The target was acyl carrier protein from Pseudomonas: MDIKTQIETLLSSFWDKRAQDIIDDPLSTDELGAPLDSISAVDAFVGIDKLVQRKLPVELIIRHGGYNSKVQFITEITDKVLRHLKEQPK

The starting design was a 78-residue minibinder: MKKYKTKLLYTEFGDDIYFLLEIKSIEDPNNKISLFAKYDKKTKVADATIYDGDDEEIERATMTLKELEDLIEILKNL

Co-folded model of the target and the binder:
């Protein structure tokens, strides 16, 4: 299993455990963020850092307003992690 | 006329504490900003950045943890 697939699998599992349903209620004022906020996304890097065996610059990789879909979460983080690994091979 | 909602989150990851303060206009949901900060417990320096709704950097500054906490408190009361 290549590193890209391993990262995507980790992120998919993380999303399924942590993402919150957004209630589409125009009268509700208590919900501000995306289904998965950027602070939750930081927590996903506990596993990603172990997988790639380095401390990734999380603050440069994540979307700071959070993620609106599972596909966005997986695709954006995976692409940025892989790009970082190519630019910083060790 | 306009009202804002705020949400503060934080998490500790290794030697860093990450903070997120989201500020969103109730009247215009596209009018939002995020204060995102990384506090390094070893150096005791916080690196705080404000992002707009398109995840573009508006402003960046370094500060102490106390200064970051004071900034967050000011912004929560807008």
């Amino acid at each position: 299993m290549d590193i890209k697939t391993q990262i995507e699998t980790l992120l998919s599992s993380f999303w399924d455990k942590r993402a919150q349903d957004i209630i589409d209620d125009p009268l509700s004022t208590d919900e501000l963020g995306a289904p998965l906020d950027s602070i939750s996304a930081v927590d996903a890097f506990v596993g990603i850092d172990k997988l790639v065996q380095r401390k990734l610059p999380v603050e440069l990789i994540i979307r700071h307003g959070g993620y609106n879909s599972k596909v966005q979460f997986i695709t954006e983080i995976t692409d940025k992690v892989l790009r970082h690994l190519k630019e910083q091979p060790k | 006329m306009k009202k804002y909602k705020t949400k503060l989150l934080y998490t500790e990851f290794g030697d860093d504490i990450y903070f997120l303060l989201e500020i969103k206009s109730i009247e215009d949901p596209n009018n939002k900003i995020s204060l995102f900060a990384k506090y390094d417990k070893k150096t005791k320096v916080a690196d705080a950045t404000i992002y707009d709704g398109d995840d573009e950097e508006i402003e960046r500054a370094t500060m102490t943890l106390k200064e970051l906490e004071d900034l967050i408190e000011i912004l929560k009361n807008l």

The target's site combined a hydrophobic helical surface (Ile39, Val42, Phe45, Val46) with nearby acids (Asp37, Asp43, Glu59) and loop residues including Leu32 and His64. The binder covered it with four β-strands. All structures and binding outcomes here were computed, not measured. Every replacement was made in the binder, and each mutant was compared with its parent, the best design up to then.

The first mutant was Phe13→Val + Phe36→Tyr. Phe13 had rested on target Val42, Phe45 and Val46, and Phe36 on target Ser38, Glu59, Ile62 and His64. Predicted affinity decreased sharply. No reliable binding mode emerged; lost hydrophobic bulk or a poorly accommodated hydroxyl could have been responsible.

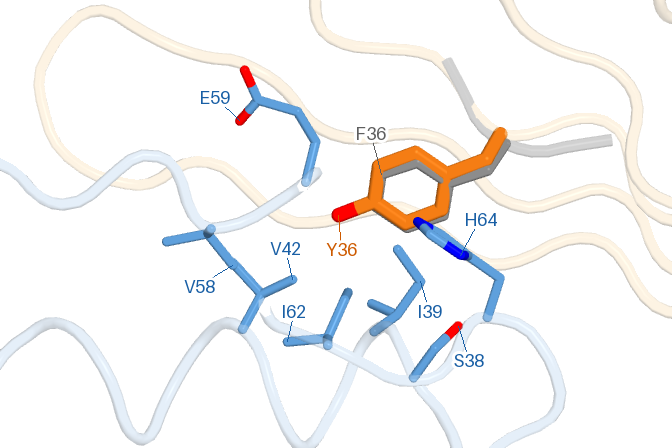
Phe36→Tyr near target Ser38, Glu59, Ile62 and His64, with the old side chain gray, the new one orange and target residues blue. Only one of the repeated predictions is pictured each time, with dashes for its possible hydrogen bonds; the discussion ignores those that don't recur across predictions.

Lys38→His + Tyr51→Gln altered a lysine that formed a salt bridge with target Glu59 and a tyrosine that lay against and hydrogen-bonded to target His64. The decrease in predicted affinity was large. The complex could not be modelled confidently, perhaps because a positive charge and an aromatic contact were removed together.

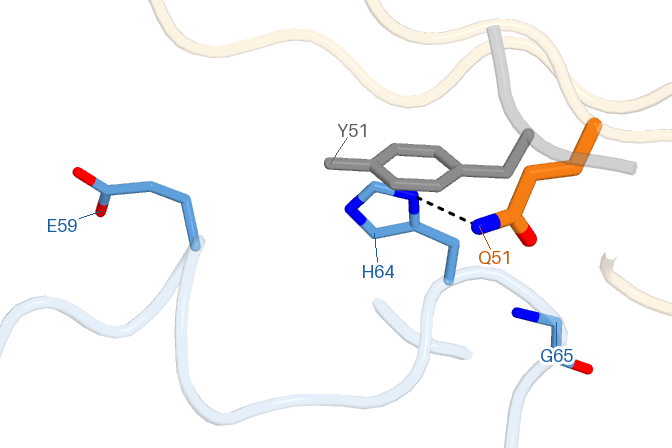
Tyr51→Gln near target Glu59, His64 and Gly65.

In Leu9→Phe + Lys24→Arg, the original leucine touched target Asp37 and Ile39, and the lysine touched target Leu32. Predicted affinity decreased. Both new side chains kept the same partners, so the contacts offered no clear explanation.

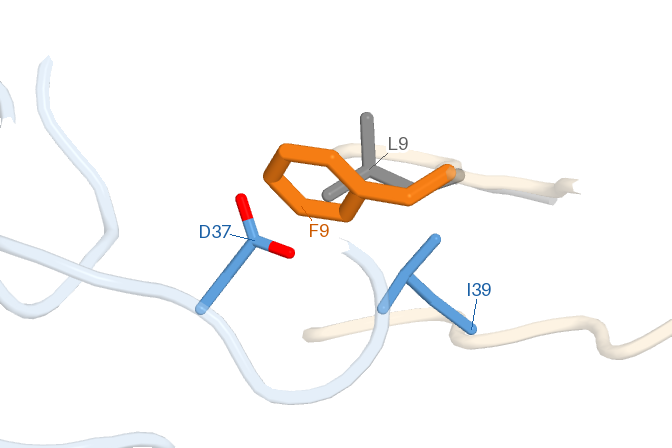
Leu9→Phe beside target Asp37 and Ile39.

Phe36→His + Lys38→Glu changed both binder residues that contacted target Glu59. The mutant showed a steep decrease in predicted affinity and had no dependable docked structure. Glutamate would be expected to repel target Glu59, while histidine offered a more polar ring to target Ile62.

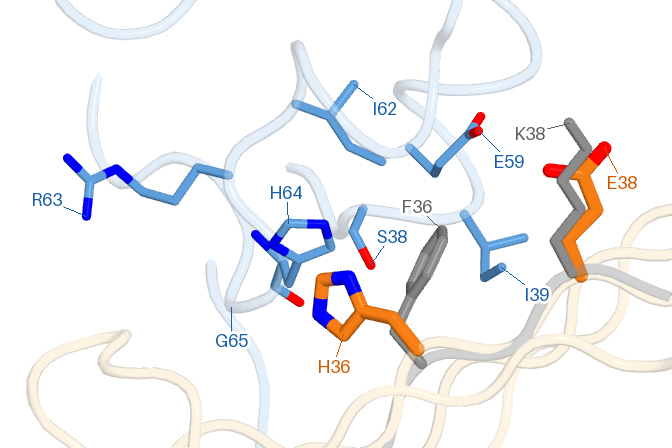
Phe36→His + Lys38→Glu laid onto the parent's pose, near target Glu59, Ile62 and His64.

Leu9→Arg + Tyr18→Phe replaced the leucine beside target Asp37 and Ile39 and a tyrosine resting on target Val42. Predicted affinity increased, and this mutant became the parent. Arg9 kept the leucine's contacts, adding a salt bridge to target Asp37 and a hydrogen bond to target Ser40, despite the nearby positive charge of target Arg18. Phe18 stayed on target Val42. Arginine plausibly suited this border between polar and hydrophobic surface, although neither replacement was tested alone.

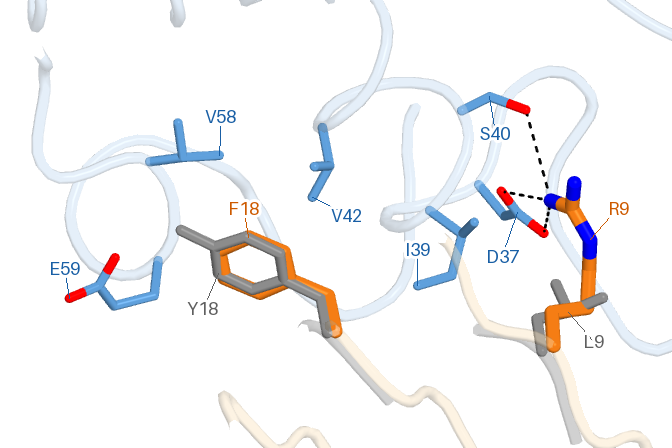
Leu9→Arg + Tyr18→Phe near target Asp37, Ile39, Ser40 and Val42.

Phe13→Leu + Phe36→Ile put aliphatic side chains in place of the rings by target Phe45 and Ile62, respectively. A large decrease in predicted affinity followed. Leu13 kept its position's contacts and reached target Val58, but Ile36 retained only target His64. This suggested that hydrophobicity without the ring's shape and reach was insufficient at position 36.

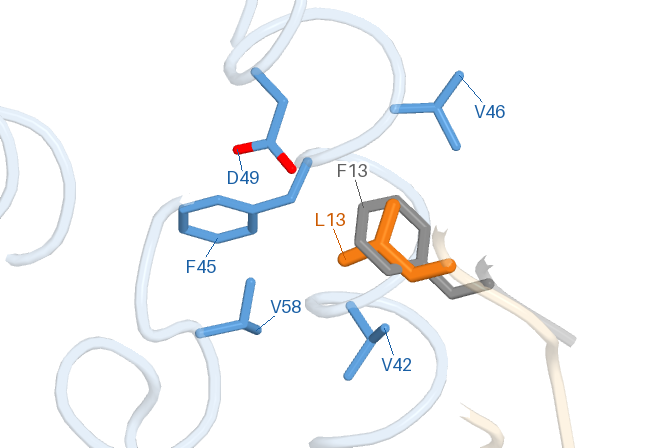
Phe13→Leu among target Val42, Phe45, Val46 and Val58.

Next came Lys5→Pro + Leu20→Lys. In this parent, Lys5 touched target Leu32 and bonded to target Glu31 and the backbone of target Ser28; Leu20 lay on target Asp37 and Ile39. Predicted affinity decreased greatly. The binder shifted, and Pro5 made no lasting contact, while Lys20 touched target Ile39 and hydrogen-bonded to the backbone of target His64. Proline, lacking a backbone NH, may also have disturbed the first strand.

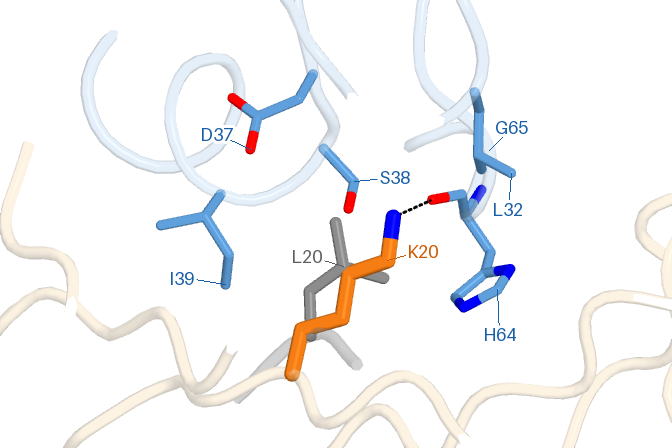
Leu20→Lys near target Asp37, Ile39 and His64.

Lys7→Arg + Phe18→Leu involved residues lying on target Leu32 and Val42, respectively. Here predicted affinity decreased markedly. Arg7 left target Leu32 for salt bridges with target Asp30 and Asp37. Leu18 still touched target Val42, but binder Thr11 lost that residue and its hydrogen bond to target Asp43. The new ion pairs apparently could not offset disturbed packing.

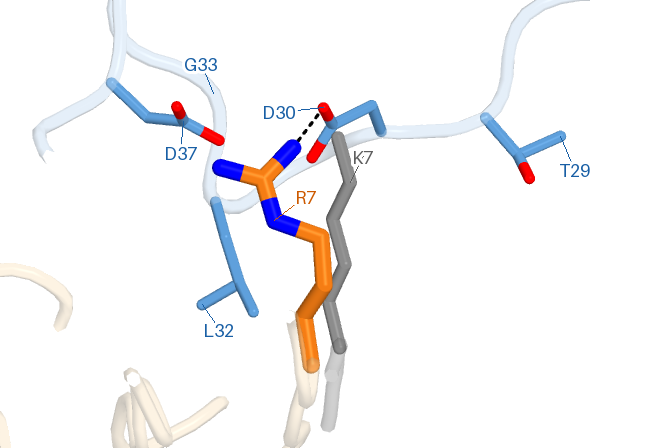
Lys7→Arg near target Asp30, Leu32 and Asp37.

Lys7→Arg + Thr11→Arg combined the same lysine replacement with one at the threonine that touched target Ile39 and Val42 and hydrogen-bonded to target Asp43. The result was a large decrease in predicted affinity. Arg7 paired with target Asp37 and Arg11 with target Asp43, but both abandoned their hydrophobic partners, which probably mattered more.

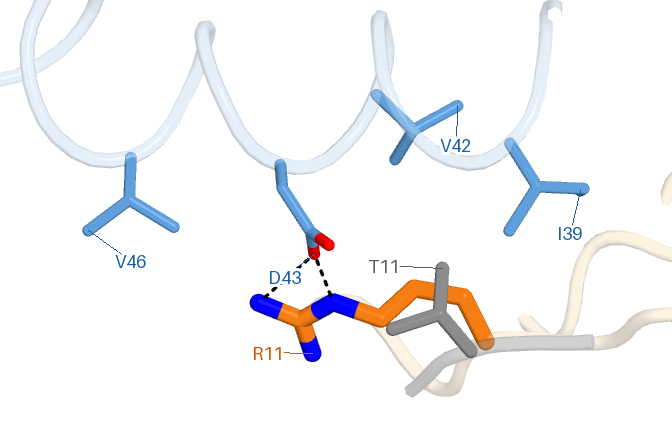
Thr11→Arg near target Ile39, Val42 and Asp43.

Phe13→Tyr + Ser34→Asn modified the ring on target Val42, Phe45 and Val46 and a serine that only grazed target His64 and Gly65. Predicted affinity was essentially unchanged, and the parent was kept. Tyr13 traded target Val46 for Asp49, Lys55 and Val58, hydrogen-bonding to target Asp49 and the backbone of target Leu56; Asn34 remained marginal. The new bonds may merely have repaid the cost of removing water from the hydroxyl.

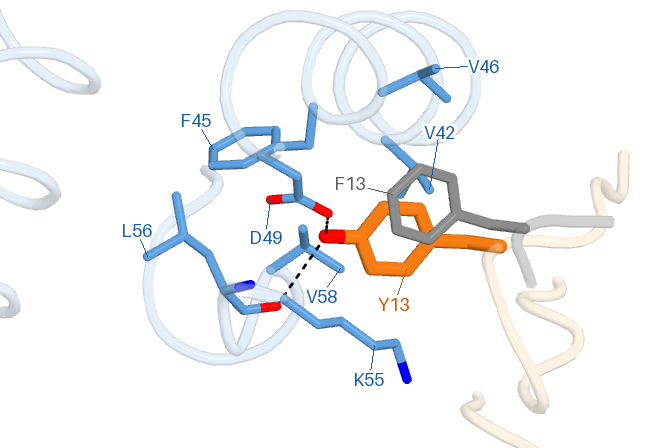
Phe13→Tyr near target Phe45, Asp49, Lys55 and Leu56.

In Leu20→Asn + Lys24→Val, the outgoing leucine contacted target Asp37 and Ile39, and the lysine target Leu32. An increase in predicted affinity made this the new parent. Asn20 kept target Ile39 and hydrogen-bonded to target Ser38, Val24 lay on target Leu32, and binder Lys32 gained a hydrogen bond to the backbone of target Gly65. A compact amide may have suited this partly polar spot, and valine generally favors strands.

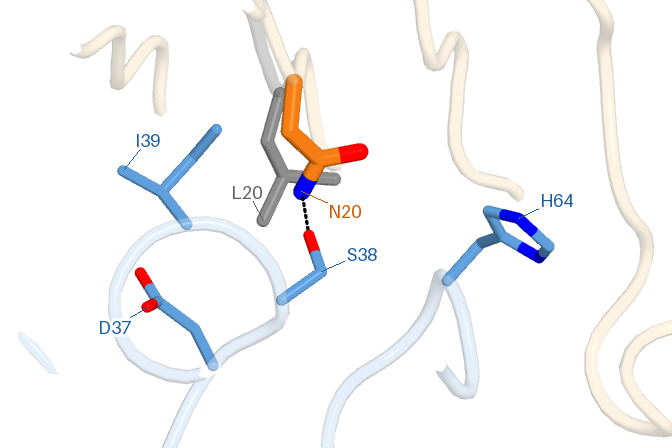
Leu20→Asn near target Asp37, Ser38 and Ile39.

Glu22→Tyr + Tyr51→Ala replaced a glutamate that scarcely reached target Leu32, His64 and Gly65, and the tyrosine bonded to target His64. Predicted affinity decreased. Tyr22 touched target Leu32 and hydrogen-bonded to target Asp37 and Ser38, but Ala51 lost touch with the target, and binder Asp55 lost a hydrogen bond to target His64. Weakened support for that histidine probably outweighed the gains.

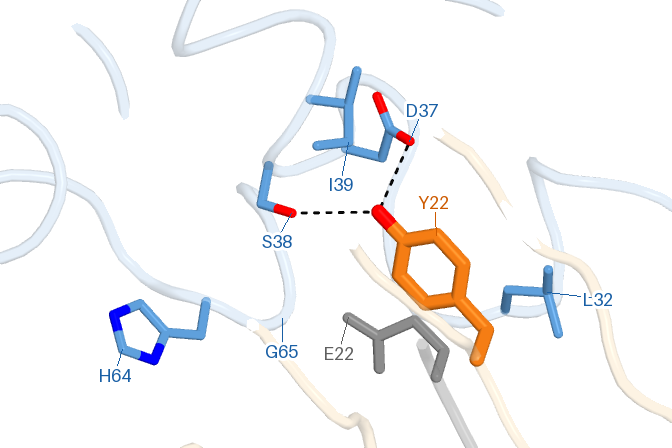
Glu22→Tyr near target Leu32, Asp37 and Ser38.

Ile33→Arg + Ser34→Asn changed an isoleucine with no stable target contact and the serine at the fringe of target His64 and Gly65. Predicted affinity increased, and both replacements were carried forward. Asn34 now lay against target His64, and binder Glu22 hydrogen-bonded to the backbone of target Gly33, although binder Asn20 lost its bond to target Ser38. Arg33 made no steady contact, and Asn34 had appeared earlier without a net gain, so the cause remained uncertain.

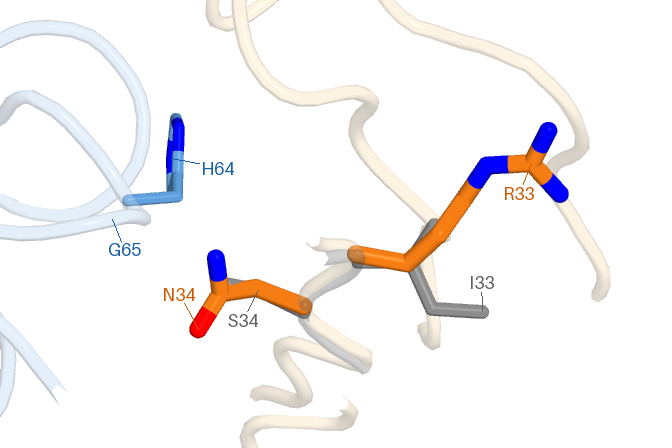
Ile33→Arg + Ser34→Asn near target His64 and Gly65.

Arg9→Glu + Glu22→Leu exchanged the arginine bonded to target Asp37 and Ser40, and the glutamate contacting target Leu32 and the Gly33 backbone. This mutant's predicted affinity decreased. Glu9 lost both of the arginine's bonds and sat close to target Asp37, making repulsion a likely cause. Leu22 kept only target Leu32.

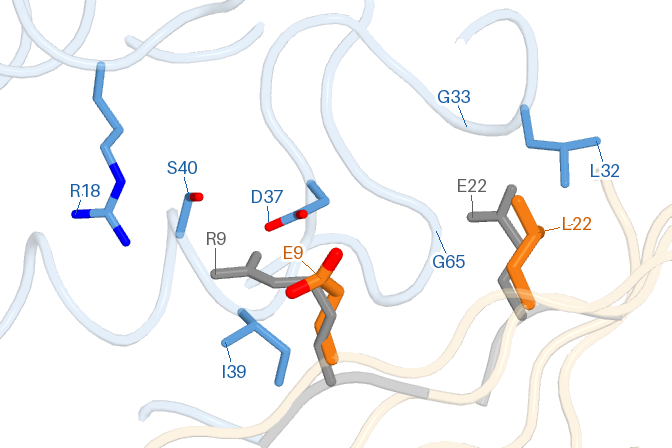
Arg9→Glu + Glu22→Leu near target Leu32, Gly33, Asp37 and Ser40.

Tyr10→Phe + Phe36→Tyr removed a hydroxyl from a ring that just brushed target Ile39 and added one to the ring among target Ser38, Glu59, Ile62 and His64. Predicted affinity decreased substantially. Phe10 stayed peripheral, Tyr36 lost target Ser38, and binder Thr11 lost target Asp43. As in the first mutant, a hydroxyl at position 36 may have fitted poorly, though an effect of Phe10 could not be excluded.

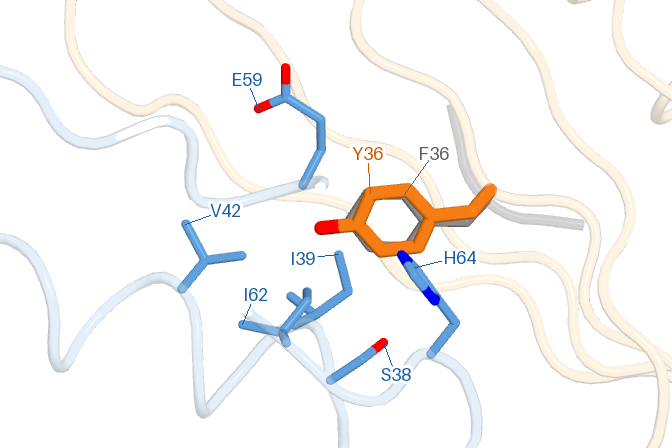
Phe36→Tyr near target Ser38, Glu59, Ile62 and His64.

Lys7→Met + Glu22→Leu replaced a lysine now only skimming target Leu32 and the glutamate on target Leu32 and Gly33. Predicted affinity held roughly steady, so the parent stayed. Both new side chains lay on target Leu32, perhaps balancing the lost backbone hydrogen bond. That Leu22 was tolerated here pointed to Glu9 as the main problem in the earlier pairing.

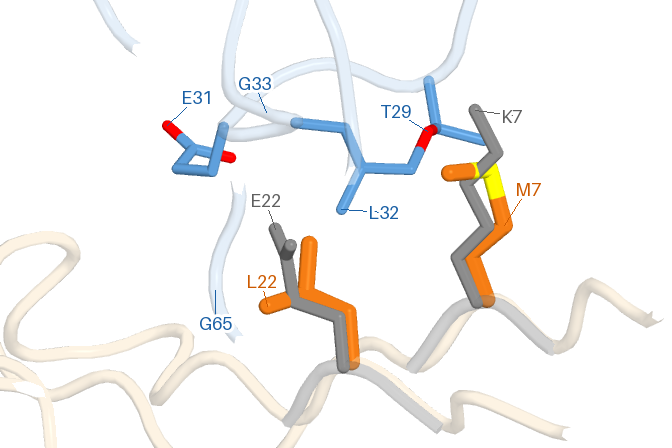
Lys7→Met + Glu22→Leu near target Leu32 and Gly33.

Arg9→Pro + Phe18→Leu altered the arginine bridging to target Asp37 and the ring on target Val42. There was a large decrease in predicted affinity. No credible complex was obtained. Proline could not form the salt bridge and probably distorted the strand, while Leu18 had already featured in another steep decline.

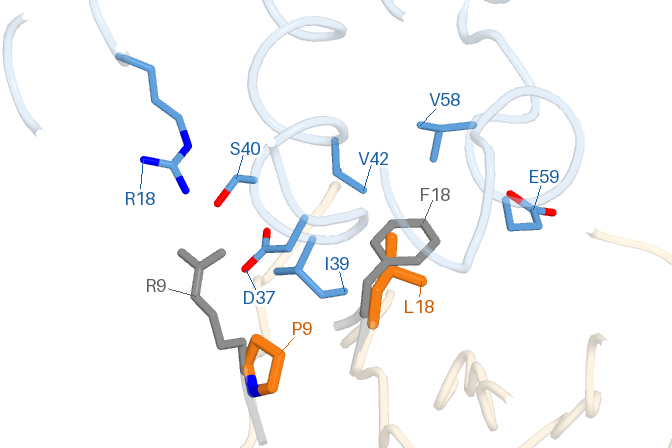
Arg9→Pro + Phe18→Leu near target Asp37, Ser40 and Val42.

The best design carried Leu9→Arg + Tyr18→Phe + Leu20→Asn + Lys24→Val + Ile33→Arg + Ser34→Asn. Its interface was modelled with confidence, and its predicted affinity was far above that of the starting design.

Its sequence was: MKKYKTKLRYTEFGDDIFFNLEIVSIEDPNNKRNLFAKYDKKTKVADATIYDGDDEEIERATMTLKELEDLIEILKNL

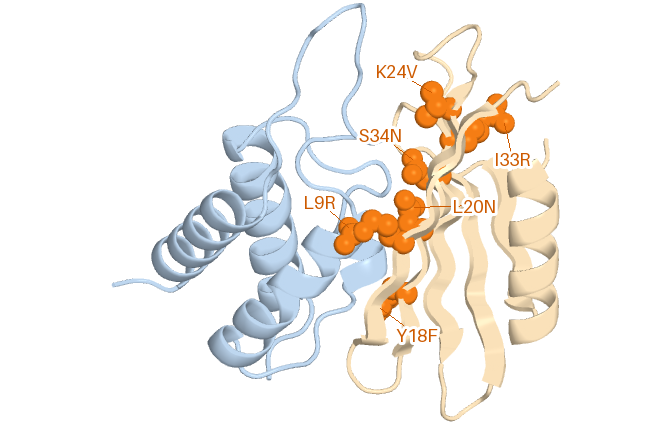
The whole final complex, with the target pale blue, the binder pale orange and side chains differing from the start as orange spheres.

The predictions favored an aromatic ring at binder position 13 over target Val42 and Phe45, phenylalanine at 18 on target Val42, and phenylalanine at 36 by target Ile62 and His64. Small polar residues, Thr11 and Asn20, suited the surface around target Ile39. The preferred design paired binder Arg9, Asp16 and Lys38 with target Asp37, Lys55 and Glu59, respectively, and held target His64 with binder Asn34, Tyr51 and Asp55.

Because replacements came in pairs, these preferences were inferences. The predictions argued against shrinking the interface rings, putting tyrosine at position 36, placing acids opposite target Asp37 or Glu59, introducing proline into the first strand, and gaining salt bridges at the expense of hydrophobic contact.